# Side-chain replacements in a minibinder against a putative endonuclease domain

An isoleucine on a target helix sits at the heart of this site, with hydrophobic and charged neighbours around it. The target is a putative restriction endonuclease domain-containing protein from Verrucomicrobiota, and the binder is a helical miniprotein of 63 residues.

Target sequence: MIDLLNQPGFQKRVIPLSVKAWHQMIAKGLAPERAELIRGVIVEKMPKSILHIKLAGRLFILLLEALGGSFWVRKEDPLSLEDSEPEPDLSVIEGREEEFNSHPSTAKLVVEVSVSTLAEDRALAPIYAEAGVEEYWIINGRERCLEVFRKPGTSGYEIQETHSAGQTLLCAALPGVSVDVSALFQGLPEAEA

Starting binder: RTLRELASELANLLLRPGNEDSEEADFERFLRVANGHLPGRTREEYRRVFQETLADVRRAAAQ

Every complex described here is a computed model, and every outcome is a prediction drawn from it, not a measurement. Each variant is made from and compared with the template, meaning the best design so far.

## 1. What does Arg1→Lys + Arg29→Ala do?

The binder's Arg1 lies against target Phe60 and makes a backbone hydrogen bond to Glu97, while Arg29, in helix 2, forms a salt bridge with target Glu65. The pair of replacements is expected to hurt badly. No reliable bound arrangement emerges. Losing the salt bridge is a plausible cause, though the two effects cannot be separated.

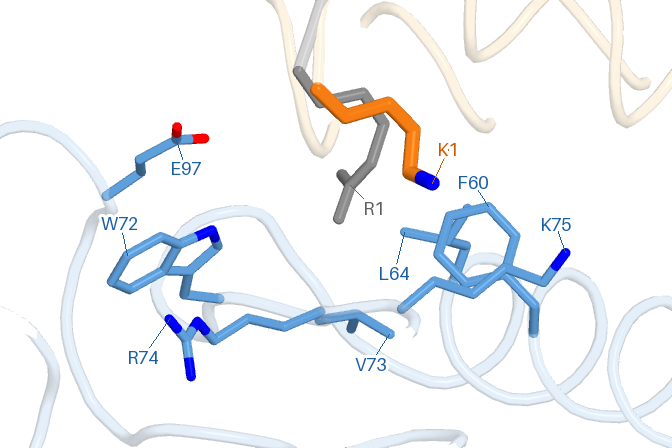
Arg1→Lys overlaid on the template's pose, with the old side chain gray, the new one orange and target residues, including Phe60 and Glu97, blue. The close-ups each come from a single predicted structure, whose polar contacts are dashed; the text follows the consensus of the predictions, so the two can differ.

## 2. How does Leu10→Trp + Arg16→Asp fare?

Leu10, in binder helix 1, touches target Ile61, and the loop residue Arg16 sits near the target's similarly charged Arg58. The modelled interaction gets stronger, and this variant becomes the template. Trp10 reaches target Ile61 and Glu65, Asp16 forms a salt bridge with Arg58, and binder His37 gains contact with target Gly69. Broader packing, the switch from repulsion to attraction, or both may be responsible.

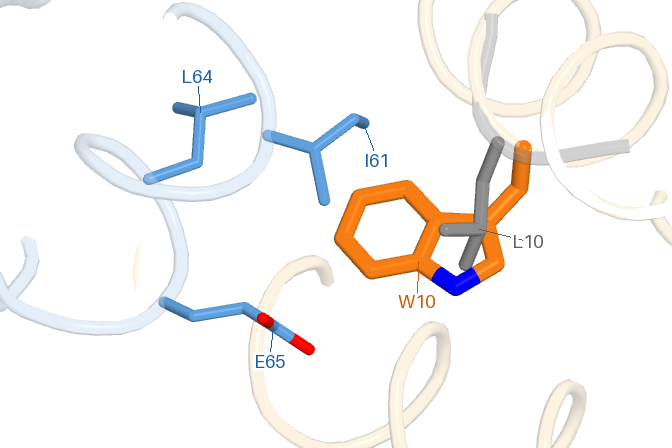
Leu10→Trp beside target Ile61, Leu64 and Glu65.

## 3. What follows from Arg29→Lys?

Arg29 pairs with target Glu65, and lysine carries the same charge. The replacement is expected to hurt. Lys29 only grazes Glu65, suggesting that the salt bridge needs arginine's reach and broad charged tip.

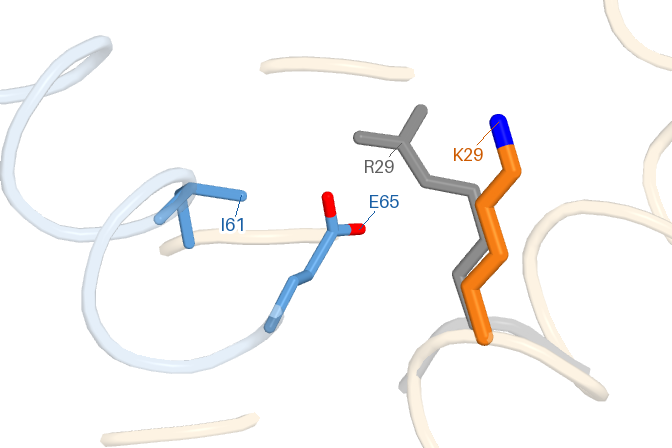
Arg29→Lys with target Ile61 and Glu65.

## 4. What happens with Glu9→Gln + His37→Leu?

Glu9, in helix 1, rests on target Phe60 and forms a salt bridge with Lys75. His37, in helix 2, hydrogen-bonds to the target backbone at Leu64 and Leu67 and touches Leu64, Gly68 and Gly69. With both replaced, the modelled interaction gets weaker.

Gln9 touches target Phe60 and Ile61 but offers Lys75 only a hydrogen bond. Leu37 hardly meets Leu64, and the backbone bond from binder Gly36 to target Gly69 disappears. These polar losses may outweigh the added packing, which includes binder Trp10 against Leu64.

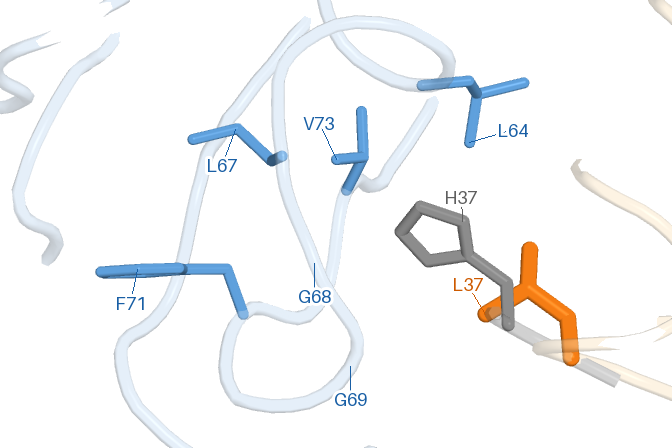
His37→Leu near target Leu64, Leu67, Gly68 and Gly69.

## 5. What is the effect of Val33→Glu?

Val33, in helix 2, nestles against target Leu64 and Glu65. The modelled interaction gets far weaker, and the binder cannot be placed with confidence. Glutamate probably suits neither neighbour, since it brings a negative charge up to a hydrophobic side chain and another acid.

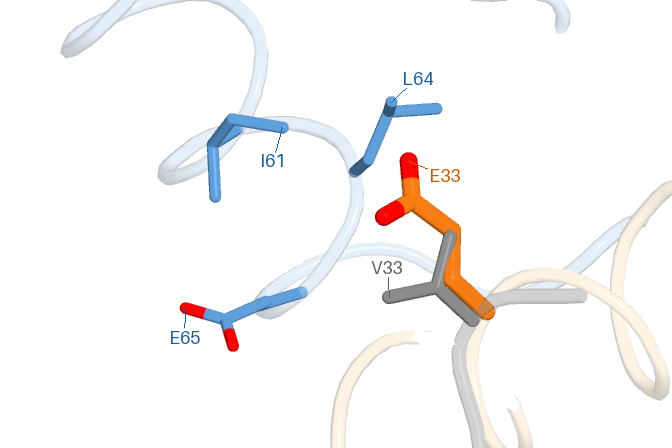
Val33→Glu overlaid on the template's pose, with target Ile61, Leu64 and Glu65.

## 6. Does Glu9→Val help or hurt?

Glu9 contacts target Phe60 and pairs with Lys75. Valine here is expected to hurt. It lies against target Phe60 and Ile61, but that hydrophobic contact apparently does not repay the lost salt bridge.

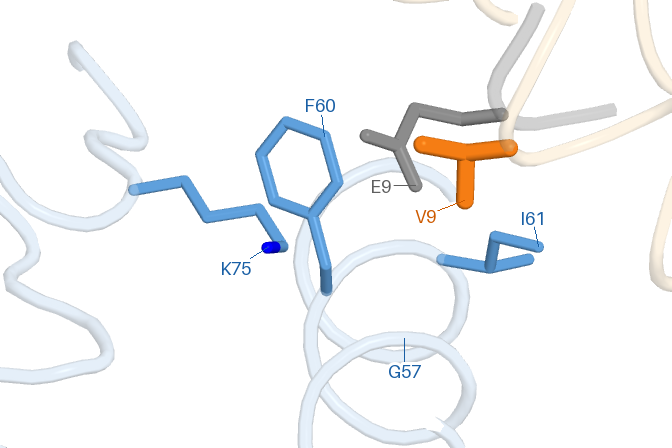
Glu9→Val with target Phe60, Ile61 and Lys75.

## 7. What does Trp10→Phe change?

Trp10 spans target Ile61 and Glu65. With the smaller ring, the modelled interaction gets stronger, and Phe10 is carried forward. It touches only Ile61, and binder His37 loses its contact with target Gly69. Phenylalanine may fit more comfortably, but the contacts do not explain the gain.

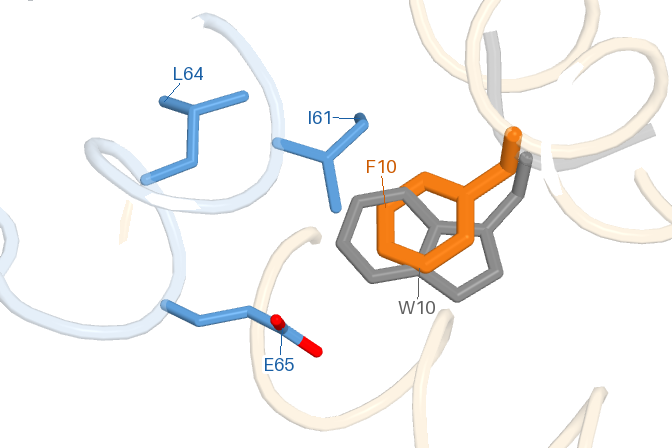
Trp10→Phe beside target Ile61, Leu64 and Glu65.

## 8. How does Phe10→Ile + His37→Pro + Val49→Leu turn out?

Phe10 sits on target Ile61, His37 bonds to the target backbone, and Val49, in helix 3, has no lasting contact with the target. Together the replacements are expected to hurt greatly, and they yield no dependable complex. Proline may disrupt helix 2, and losing the ring at position 10 may also matter, but no single replacement can be blamed.

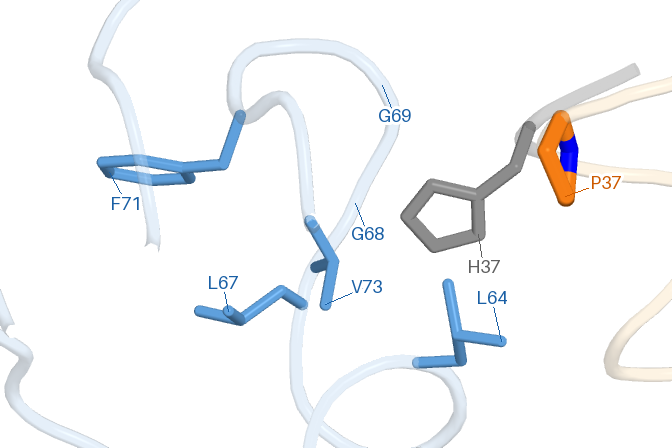
His37→Pro near target Leu64, Leu67, Gly68 and Gly69.

## 9. What about Phe10→Val?

The ring of Phe10 leans on target Ile61. With valine in its place, the modelled interaction gets much weaker. Val10 still touches Ile61, so the partner is unchanged. A short, branched side chain probably covers it less fully, and valine is also less favorable in a helix.

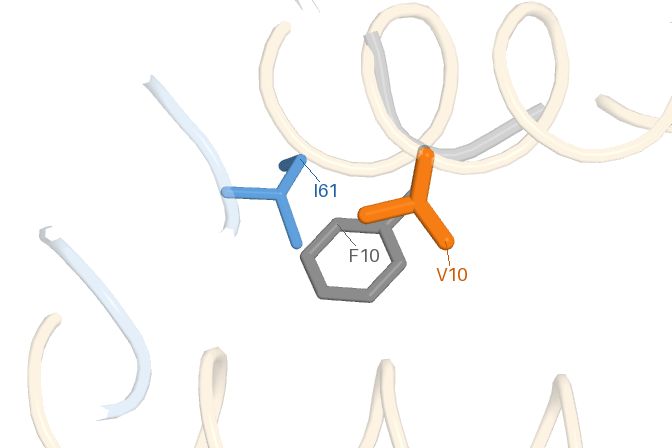
Phe10→Val with target Ile61.

## 10. Where does Glu9→Leu lead?

In this template, Glu9 lies against target Phe60 and Lys75 and forms a salt bridge with the latter. Leucine is expected to hurt severely. It touches Phe60 and Ile61 but cannot pair with Lys75. Binder Arg1, Leu13 and His37 also lose contact with target Phe60, Arg58 and Gly68, respectively, so the damage may extend beyond the missing charge.

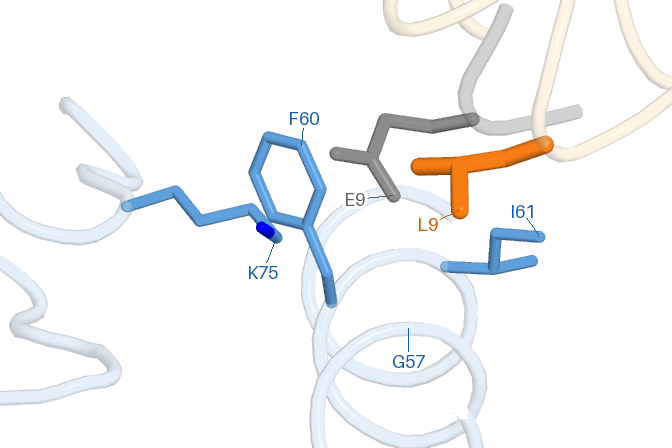
Glu9→Leu with target Phe60, Ile61 and Lys75.

## 11. What comes of His37→Ile?

His37 hydrogen-bonds to the backbone of target Leu64 and Leu67 and rests against Leu64 and Gly68. The modelled interaction gets weaker. Ile37 only brushes Leu64, binder Leu13 loses contact with target Arg58 and Ile61, and binder Arg29 loses its packing against Glu65. The branched side chain may shift how the binder sits while offering little in return for the hydrogen bonds.

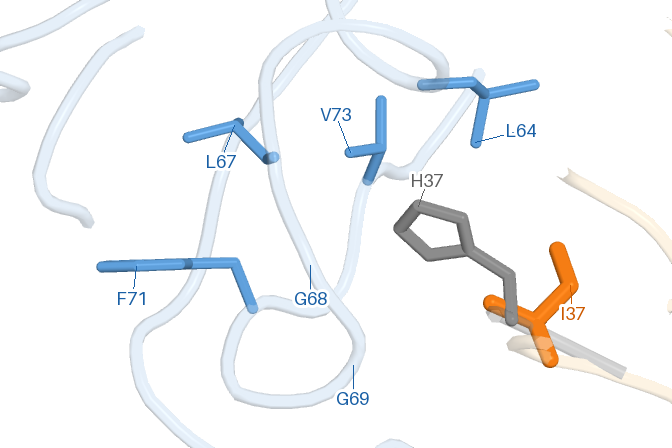
His37→Ile near target Leu64, Leu67, Gly68 and Gly69.

## 12. How does Arg1→Met compare?

Arg1, at the binder's N-terminus, touches only target Phe60 in this template. Methionine is expected to help, and it joins the template. Met1 contacts target Phe60 and Leu64 and makes a backbone hydrogen bond to Glu97. A flexible, uncharged side chain likely suits this hydrophobic patch better than a charged one.

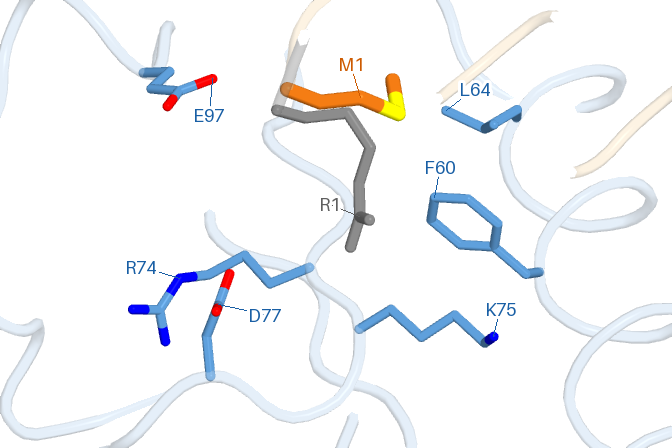
Arg1→Met with target Phe60, Leu64 and Glu97.

## 13. What results from Glu9→Gln + Arg29→Ala + His37→Leu?

Glu9 and Arg29 form salt bridges with target Lys75 and Glu65, respectively, and His37 bonds to the target backbone. The modelled interaction gets far weaker, leaving the binder's position uncertain. Removing these polar links together is the likely cause, although the share of each is unknown.

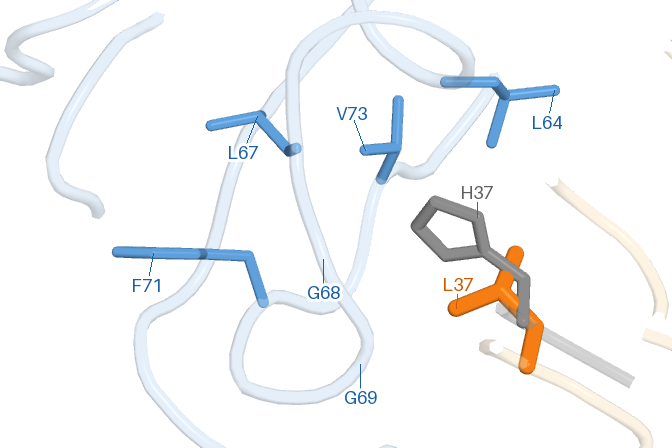
His37→Leu beside target Leu64, Leu67, Gly68 and Gly69.

## 14. What does Leu13→Ile + Asp26→Val + His37→Leu do?

Leu13, in helix 1, touches target Arg58 and Ile61. In helix 2, Asp26 has no consistent target contact, while His37 bonds to the backbone of target Leu64 and Leu67. The combination is expected to help, and it becomes the template.

Ile13 keeps only Ile61, Val26 stays off the interface, and Leu37 skims target Leu64 and Gly69. Binder Phe10 gains contact with target Glu65, but Glu9 loses its packing against target Lys75, and Gly36 its backbone bond to target Gly69. These changes, mostly losses, do not account for the result, and no replacement can be credited alone.

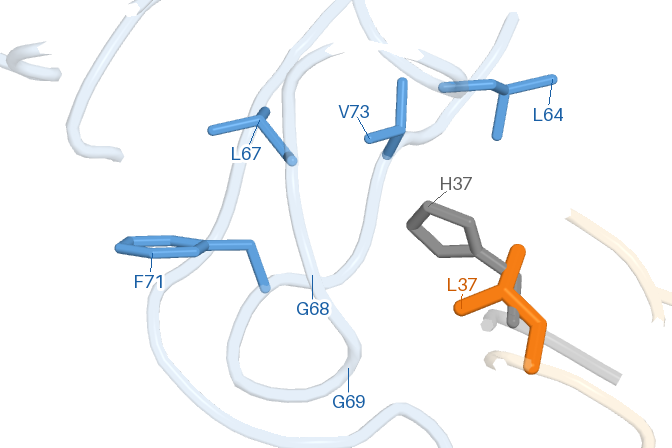
His37→Leu with target Leu64, Leu67, Gly68 and Gly69.

## 15. How does Phe10→Asn + Leu15→Gln + Val33→Arg fare?

Phe10 covers target Ile61 and Glu65, Leu15 in helix 1 just reaches target Lys54, and Val33 meets target Leu64 and Glu65. These replacements are expected to hurt heavily, and no trustworthy binding geometry appears. Putting polar side chains at positions 10 and 33 probably strips away central hydrophobic packing, though neither is tested alone here.

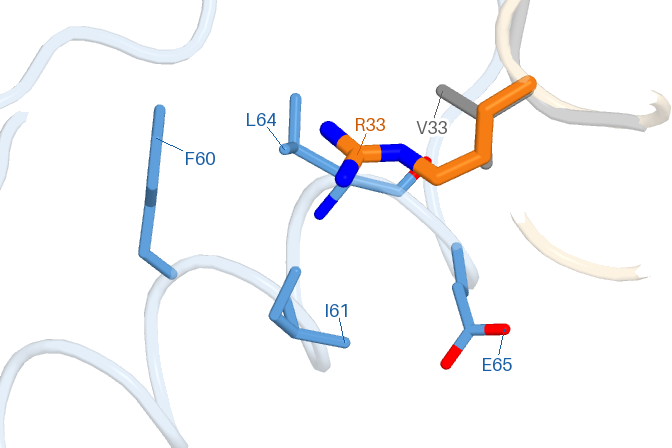
Val33→Arg overlaid on the template's pose, with target Phe60, Ile61, Leu64 and Glu65.

## Which design is best overall?

Variant 14 is the best, with a confidently modelled interface and a predicted interaction far stronger than that of the start. Relative to the start, it carries Arg1→Met + Leu10→Phe + Leu13→Ile + Arg16→Asp + Asp26→Val + His37→Leu.

Final binder: MTLRELASEFANILLDPGNEDSEEAVFERFLRVANGLLPGRTREEYRRVFQETLADVRRAAAQ

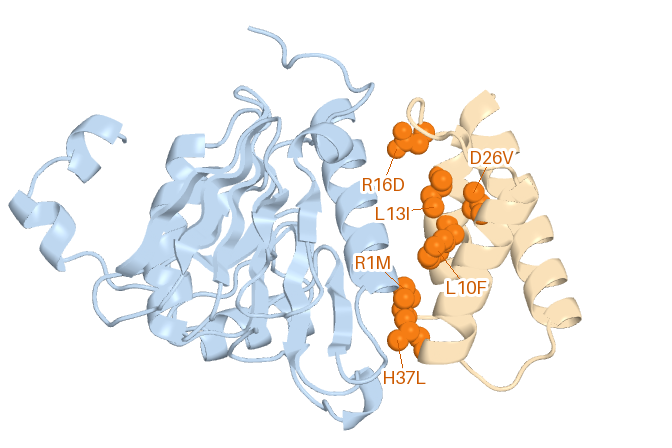
The whole final complex, with the target pale blue, the binder pale orange and the side chains that differ from the start as orange spheres.

## What does this target want from a binder?

The predictions favor hydrophobic cover for target Phe60, Ile61 and Leu64. On the binder, that means methionine at position 1, an aromatic ring at 10 (phenylalanine over tryptophan), an aliphatic side chain at 13 and valine at 33. Around this patch they favor complementary charges, with binder Glu9, Asp16 and Arg29 facing target Lys75, Arg58 and Glu65, respectively. Position 37 is less clear: histidine does better than isoleucine, yet the best design has leucine there, alongside other replacements.

The predictions argue against trading Glu9 for a hydrophobic residue, shortening Arg29 even to lysine, shrinking Phe10 to valine, or putting a charge, particularly an acid, at position 33.